Researcher: How does a small protein grip an exposed strand rich in arginine and leucine, with helices alongside? The site mixes charge, nonpolar surface and backbone hydrogen bonding, and belongs to a bacterial ribonuclease HI family protein.

Target: MSPGCDGTSSRGSQSWKRSRLTARRHGHRFRPRRRTPISASASTRPWPRSTADGAARGNPGPAGIGVVIEDDQGMRLRTLHRWLGVATNNEAEYHALIDGLKAVKDWRPDRLEVFLDSKLVVEQVTGKYKTKKPELQQLHAEVIRLLGEFPDVQFKHVGREGNRGADHLANMAIDAHVPKKKFGG

Starting 70-residue minibinder: MKIDFEGADPEDLRRLLLALLFEGDVPESAEEIRYERASDGSPYLRVRYRGRYAYFYFDENGAIIFDARR

Co-folded model of the target and the binder:
């Protein structure tokens, strides 16, 4: 059993590896939110990196998510940001992770690094901590299901410096829906 | 730089332009920015820059996507 998810997850054993859930290749250059895989020759390398952040103004409060997908040289491949409505900080972080995993699937990566600013979420998805709250348990289960579609995912906790792009995107999503102050600082 | 926003919904255009501005290098080197509609009618910005294309659009969940997969 992998030490990550076995004890706290009900999804079962290692059968979710990359075997049957490995995405297949289909090639069309541009389609909104499509399965446009990167060419096999282009994917001889590198594993993409996904940085995800959820922001909430209040806990709970107006919330949004941001995701940055980059190649291994730091070139941005895709970003997204989305308004969540009202959510807790942890719910927003889980949603950002979920959206990031869904968005990076287009590259069918053999190896993926996911960077998060939440120690709790990282430890919950790697199986170090249990998820007790029902709403987080549902989000956690969705992450575990999505992970079955990737052969190799490594989660890393990063500090604020490493998450600035995703954080900014999350706040842009909130600002688009929440009356903003005009006299900031 | 060439700009064509014909037929744009003002609110959709504003949101897509804000996303474009966040991607710094893309608008700074833009040669052409066009507002277009995909075959399913959904709006997007197409930006030509440095001999490449970037796309800004909405997905089915209301997320705003920047895509530069070339």
């Amino acid at each position: 059993m992998s030490p990550g998810c076995d004890g706290t997850s009900s999804r079962g054993s290692q059968s979710w590896k990359r075997s049957r859930l490995t995405a297949r290749r289909h090639g069309h250059r541009f389609r909104p939110r499509r399965r446009t895989p990167i060419s096999a020759s282009a994917s001889t390398r590198p594993w993409p990196r996904s940085t995800a952040d959820g922001a909430a103004r209040g806990n709970p409060g107006p919330a949004g998510i941001g995701v940055v997908i980059e190649d291994d040289q730091g070139m941005r491949l895709r970003t997204l940001h989305r308004w969540l409505g009202v959510a807790t900080n942890n719910e927003a972080e889980y949603h950002a992770l979920i959206d990031g995993l869904k968005a990076v699937k287009d590259w069918r990566p053999d190896r993926l690094e996911v960077f998060l600013d939440s120690k709790l979420v990282v430890e919950q998805v790697t199986g170090k901590y249990k998820t007790k709250k029902p709403e987080l348990q549902q989000l956690h289960a969705e992450v575990i299901r999505l992970l079955g579609e990737f052969p190799d995912v490594q989660f890393k906790h990063v500090g604020r410096e490493g998450n600035r792009g995703a954080d900014h995107l999350a706040n842009m999503a909130i600002d688009a829906h929440v009356p903003k102050k005009k006299f900031g600082g | 730089m060439k700009i064509d926003f014909e037929g744009a919904d003002p609110e959709d255009l504003r949101r897509l332009l804000l996303a474009l501005l966040f991607e710094g290098d893309v608008p700074e080197s833009a040669e052409e920015i066009r507002y277009e509609r995909a075959s399913d009618g959904s709006p997007y910005l197409r930006v030509r820059y440095r001999g490449r294309y970037a796309y800004f659009y909405f997905d089915e969940n209301g997320a705003i996507i920047f895509d530069a997969r070339r």

Modeller: The binder's fifth strand, including I64, F66 and A68, pairs with target strand residues L77 to H81, while its first helix sets F22 against a target helix. All structures and binding effects here are computed, with none tested experimentally.

Researcher: Taking the start as the working design, are the binder mutations R15K and F66I favourable or unfavourable together?

Modeller: Strongly unfavourable, by prediction. Helix residue R15 only grazes target H177, whereas F66 lies against target R76 and T79 and shares a backbone hydrogen bond with T79. The mutant has no reliable placement. Losing the broad aromatic face may matter, but the two effects are entangled.

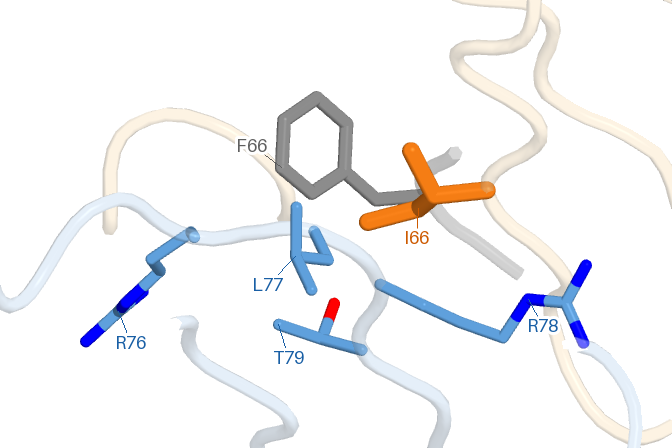
F66I overlaid on the earlier pose near target R76 to T79, with the old side chain gray, the new orange and target residues blue. Only one of the repeated predictions is pictured each time, with dashes for its possible hydrogen bonds; the description keeps to bonds found in a majority of the models.

Researcher: Should I expect E23D with E60D to leave binding intact?

Modeller: No, expect a change much for the worse, with no dependable pose. Helix residue E23 forms a salt bridge with target R76 and a hydrogen bond with T79; loop residue E60 has no lasting contact. Aspartate, one carbon shorter, may not reach E23's partners.

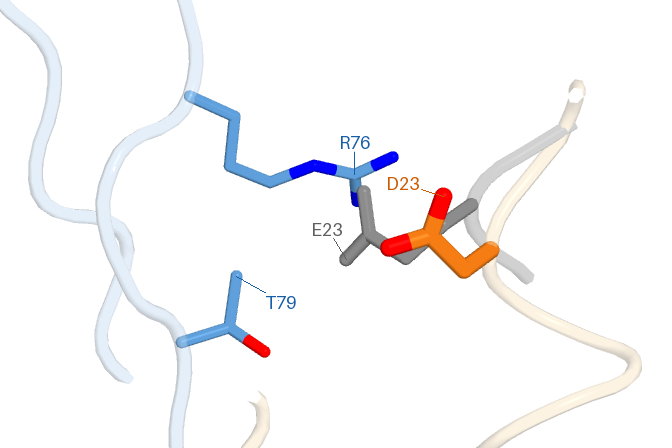
E23D with target R76 and T79.

Researcher: Describe the change in predicted affinity from A38R.

Modeller: It rises, and this becomes the working design. The pose shifts, yet neither alanine nor arginine at this second-strand position touches the target steadily, so the contacts leave the gain unexplained.

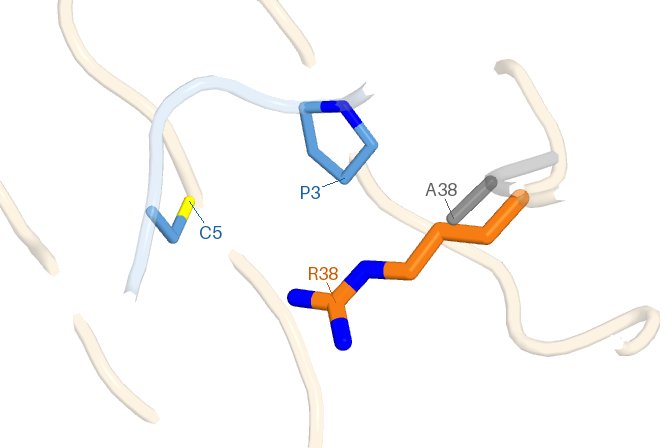
A38R near target P3 and C5, with the old binder overlaid on the new pose.

Researcher: Should R52E with A68L be avoided?

Modeller: Yes, predicted binding drops. Fourth-strand R52 loses its faint touch on target M75. L68 keeps the backbone bond to target L77 and adds packing against M75 and L77, but the binder moves and its F22 leaves target G165. The local gain may cost fit elsewhere.

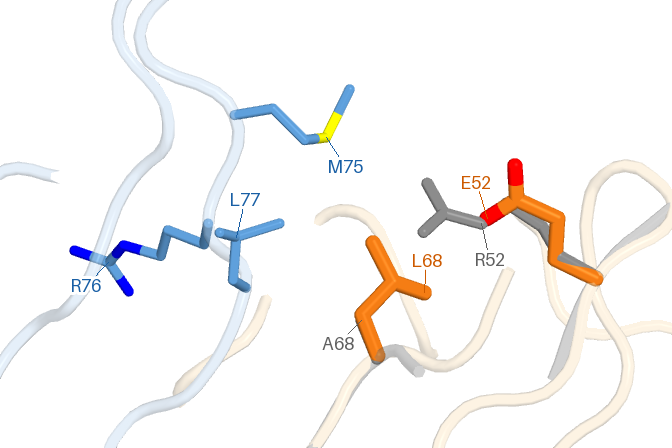
A68L and R52E with target M75, R76 and L77.

Researcher: Is I64D with I65D favourable or unfavourable?

Modeller: Very unfavourable in the model, which finds no convincing pose. I64 packs against target H81 and bonds to its backbone, while I65 covers target R78 and L80. Aspartates remove that nonpolar surface and suit strands poorly, which probably outweighs any attraction to arginine.

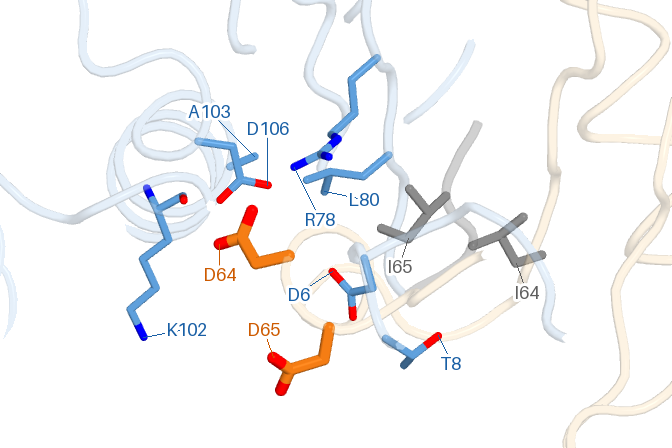
I64D and I65D overlaid on the earlier pose, near target R78, L80, K102 and D106.

Researcher: Would Y44F with A63L change binding?

Modeller: Predicted binding changes sharply for the worse. Third-strand Y44 has no steady target contact, while A63 rests against target R82 at the start of the pairing strand. The mutant cannot be placed confidently. Leucine may crowd that spot, though the missing tyrosine hydroxyl could also matter.

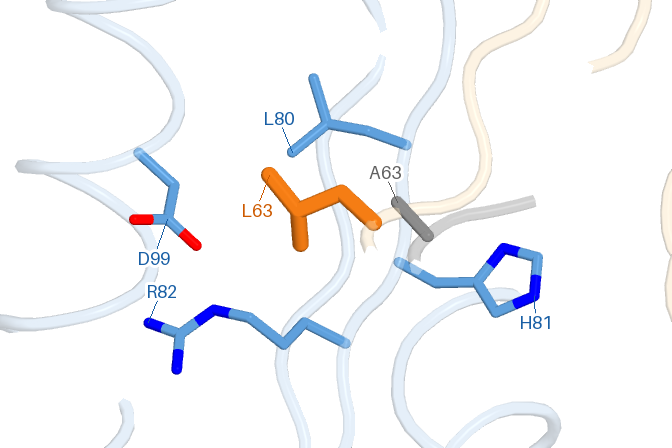
A63L with target L80, H81, R82 and D99.

Researcher: What happens to affinity with A19D and D67E?

Modeller: Predicted affinity falls steeply, and the pose becomes uncertain. Helix residue A19 lightly touches target H81 and M172, and D67 forms a salt bridge with target R78. A new charge beside methionine or a longer acid at the bridge could be responsible.

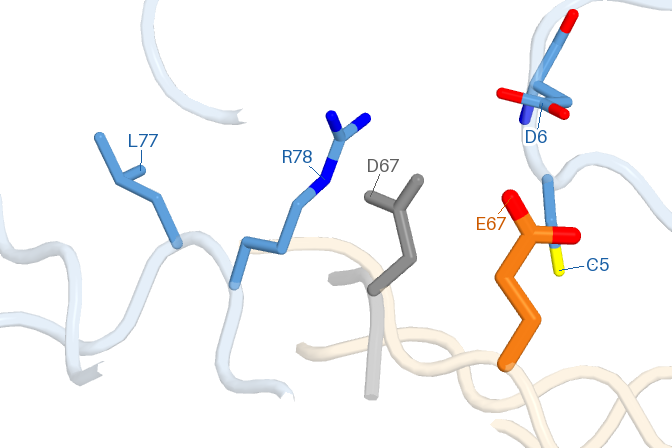
D67E overlaid on the earlier pose, near target L77 and R78.

Researcher: Should L18F be avoided?

Modeller: Yes, modelled binding drops. In the binder helix, L18 just brushes target M172, while phenylalanine packs against M172 and A176. However, the pose shifts, separating binder F22 from target G165 and binder F66 from target R76. The ring seems to displace more useful contacts.

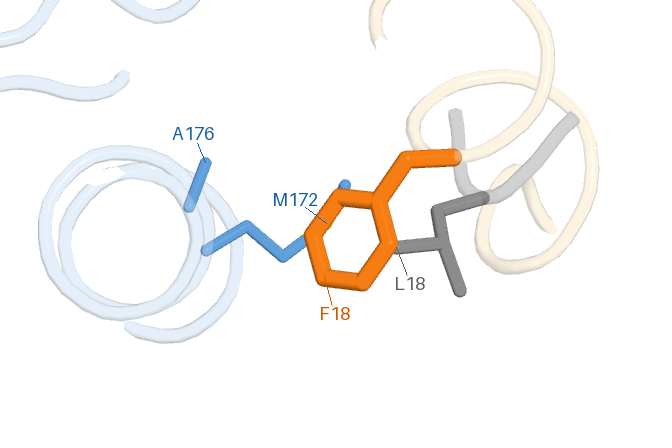
L18F with target M172 and A176.

Researcher: Is D67L favourable or unfavourable?

Modeller: Heavily unfavourable in the prediction, with no trustworthy pose. Leucine cannot replace the salt bridge from D67 to target R78. Because this mutation comes alone, it is direct evidence that the aspartate matters, probably through that charge pairing.

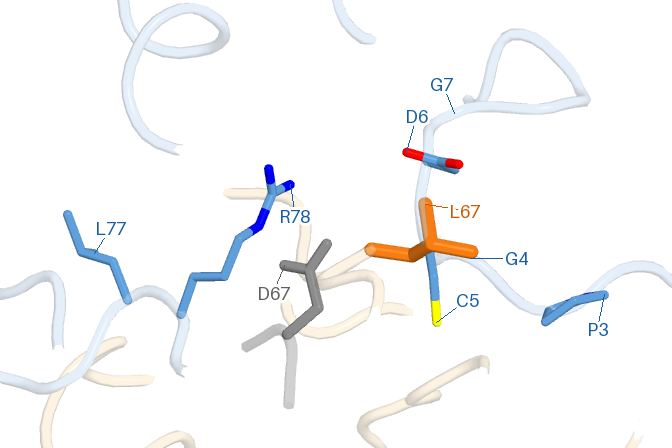
D67L overlaid on the earlier pose, near target D6, L77 and R78.

Researcher: Do Y57L and R69K leave binding intact?

Modeller: No, it is predicted to be far worse, without a settled pose. Fourth-strand Y57 makes no steady target contact. Fifth-strand R69 bridges to target D106, despite the like charge of target R78 nearby. Lysine may bridge less well, or losing tyrosine may disturb the binder's sheet.

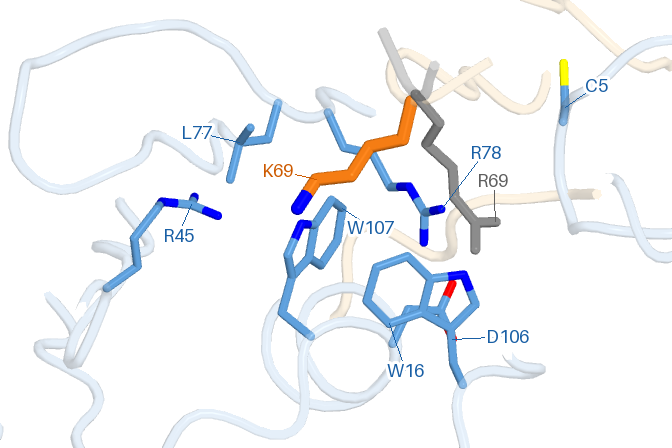
R69K overlaid on the earlier pose, near target R78, D106 and W107.

Researcher: Describe the effect of Y55L with N61R on affinity.

Modeller: Predicted affinity rises, so both join A38R in the working design. Fourth-strand position 55 has no steady target contact either way. Loop residue N61 only skims target R82, whereas R61 packs against it and forms a salt bridge with target D99, perhaps offsetting the repulsion between arginines. The pose shifts, adding packing of binder A63 on target L80 and binder A68 on target L77. Either mutation could contribute.

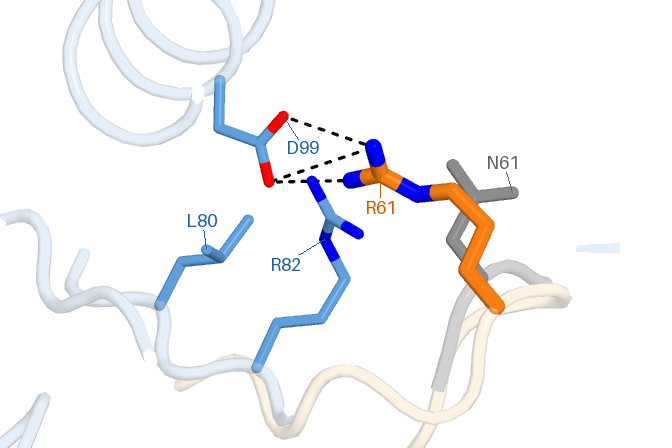
N61R with target L80, R82 and D99.

Researcher: Should R38L with I64R be avoided?

Modeller: Yes, predicted binding drops badly and no clear pose emerges. R38 has no stable target contact, while I64 sits against target H81. Replacing that compact nonpolar group with a long charged one is the likelier cause, though unproven.

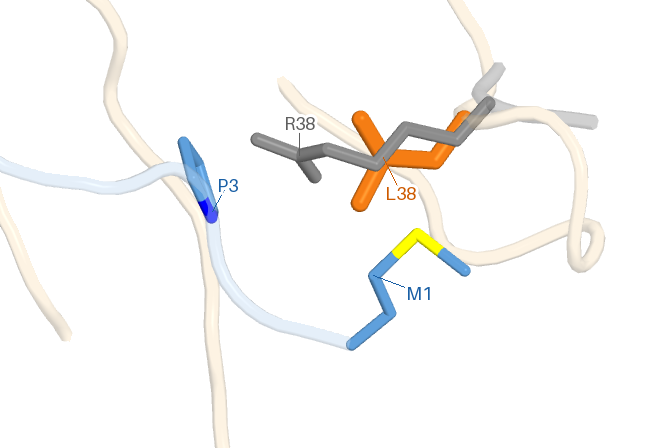
R38L overlaid on the earlier pose, near target M1 and P3.

Researcher: Is I64Y favourable or unfavourable?

Modeller: Markedly unfavourable, as modelled. Tyrosine retains isoleucine's packing and backbone bond with target H81, but binder F22 loses target G165, H168 and L169. The larger ring may prevent the binder's helix and strand from seating together.

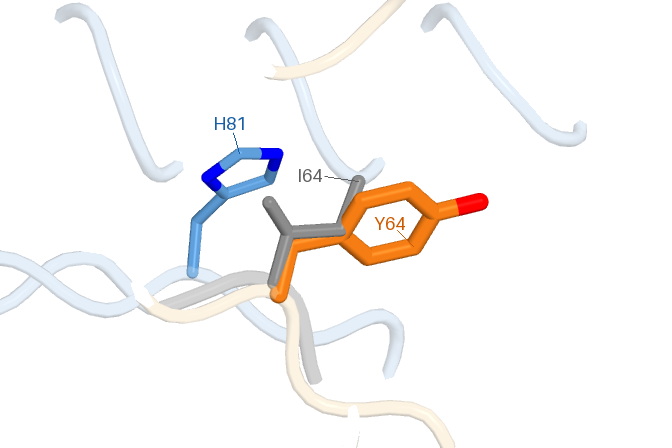
I64Y with target H81.

Researcher: Should I expect R61M with D67Q to change binding?

Modeller: Yes, expect it to become much worse. M61 still packs against target R82 but gives up the bridge to D99. Q67 trades the bridge to target R78 for hydrogen bonds with R78 and the L77 backbone. The pose moves, and binder A63 loses target L80. Neutral contacts apparently cannot compensate for losing both charge pairs.

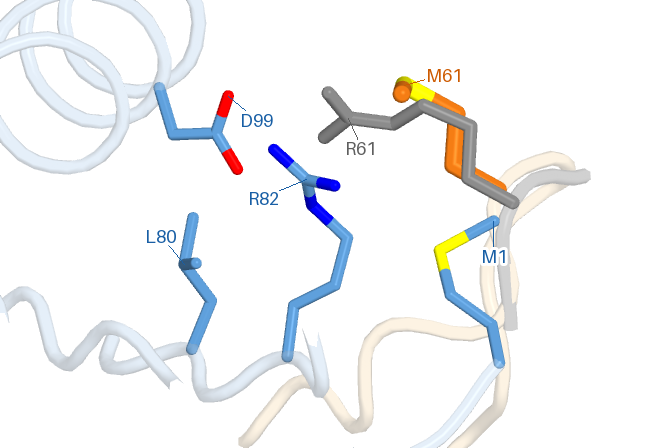
R61M with target L80, R82 and D99.

Researcher: How does E60D alone affect affinity?

Modeller: Predicted affinity holds steady, and the working design keeps E60. Neither acid engages the target consistently. This points toward E23D as the cause of the earlier paired loss, although the surrounding design has since changed.

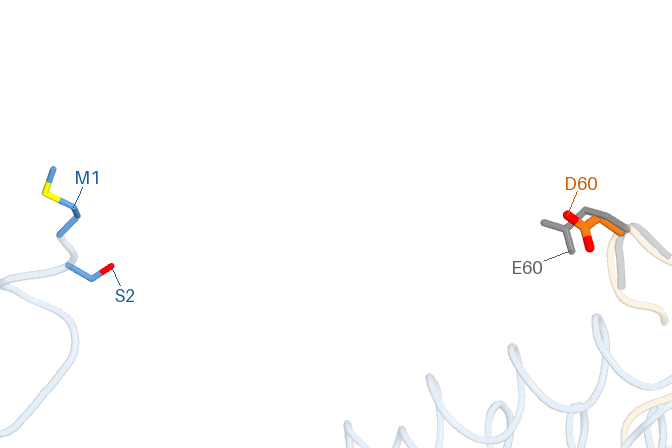
E60D with target M1 and S2.

Researcher: Should R38E be avoided?

Modeller: Not necessarily; it is predicted to be about neutral, and R38 stays. Neither residue makes a steady target contact. Since reversing the charge is tolerated, the earlier A38R gain is unlikely to depend on positive charge.

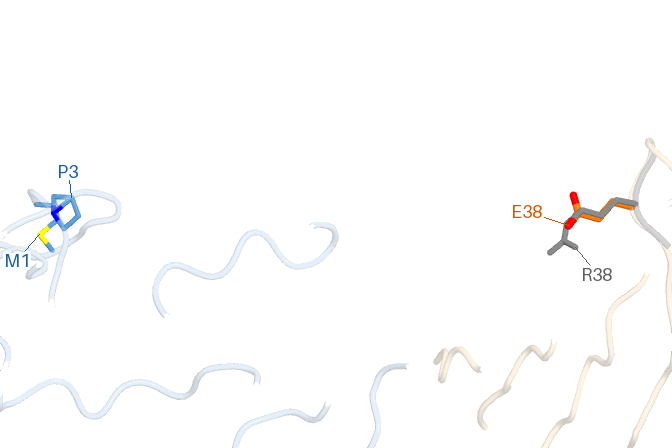
R38E with target M1 and P3.

Researcher: Is E60I with F66Q favourable or unfavourable?

Modeller: Strongly unfavourable by prediction, leaving no credible pose. E60 has no lasting target contact, while F66 now lies against target R76, R78 and T79. Both F66 replacements accompany large losses, suggesting that the ring matters, but neither comes alone.

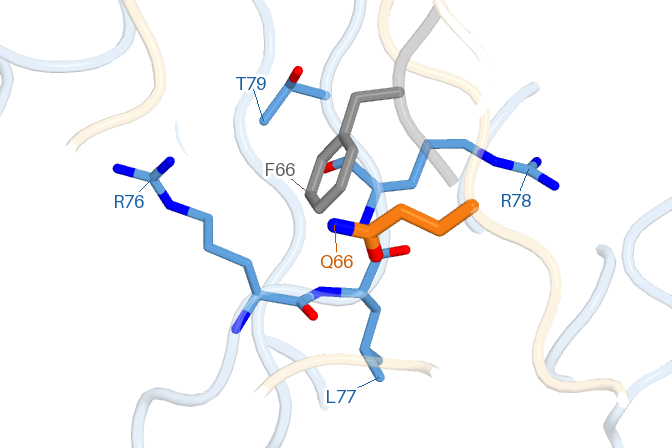
F66Q overlaid on the earlier pose, near target R76 to T79.

Researcher: Which design is best overall, and what does this target want?

Modeller: The one carrying A38R, Y55L and N61R, which has a confidently modelled interface and is predicted to bind far better than the start.

Final sequence: MKIDFEGADPEDLRRLLLALLFEGDVPESAEEIRYERRSDGSPYLRVRYRGRYALFYFDERGAIIFDARR

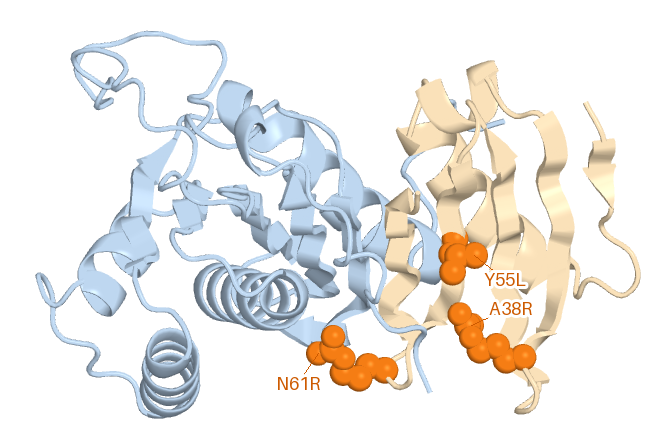
The final complex, with the target pale blue, the binder pale orange and side chains that differ from the start as orange spheres.

Modeller: The predictions favour a binder strand that pairs with the backbone of target L77, T79 and H81. It carries compact nonpolar side chains at binder positions 64 and 65, probably an aromatic ring at 66, and alanines at 63 and 68. Binder F22 should stay seated against target G165, H168, L169 and M172.

Around that core, they favour opposite charges with suitable reach: binder E23 to target R76, binder D67 to target R78, and binder R61 to target D99. Binder positions 38 and 60 tolerate some change. Avoid removing those salt bridges, putting charges at 64 and 65, or adding rings at 18 or 64, where extra bulk comes with a poorer fit for F22.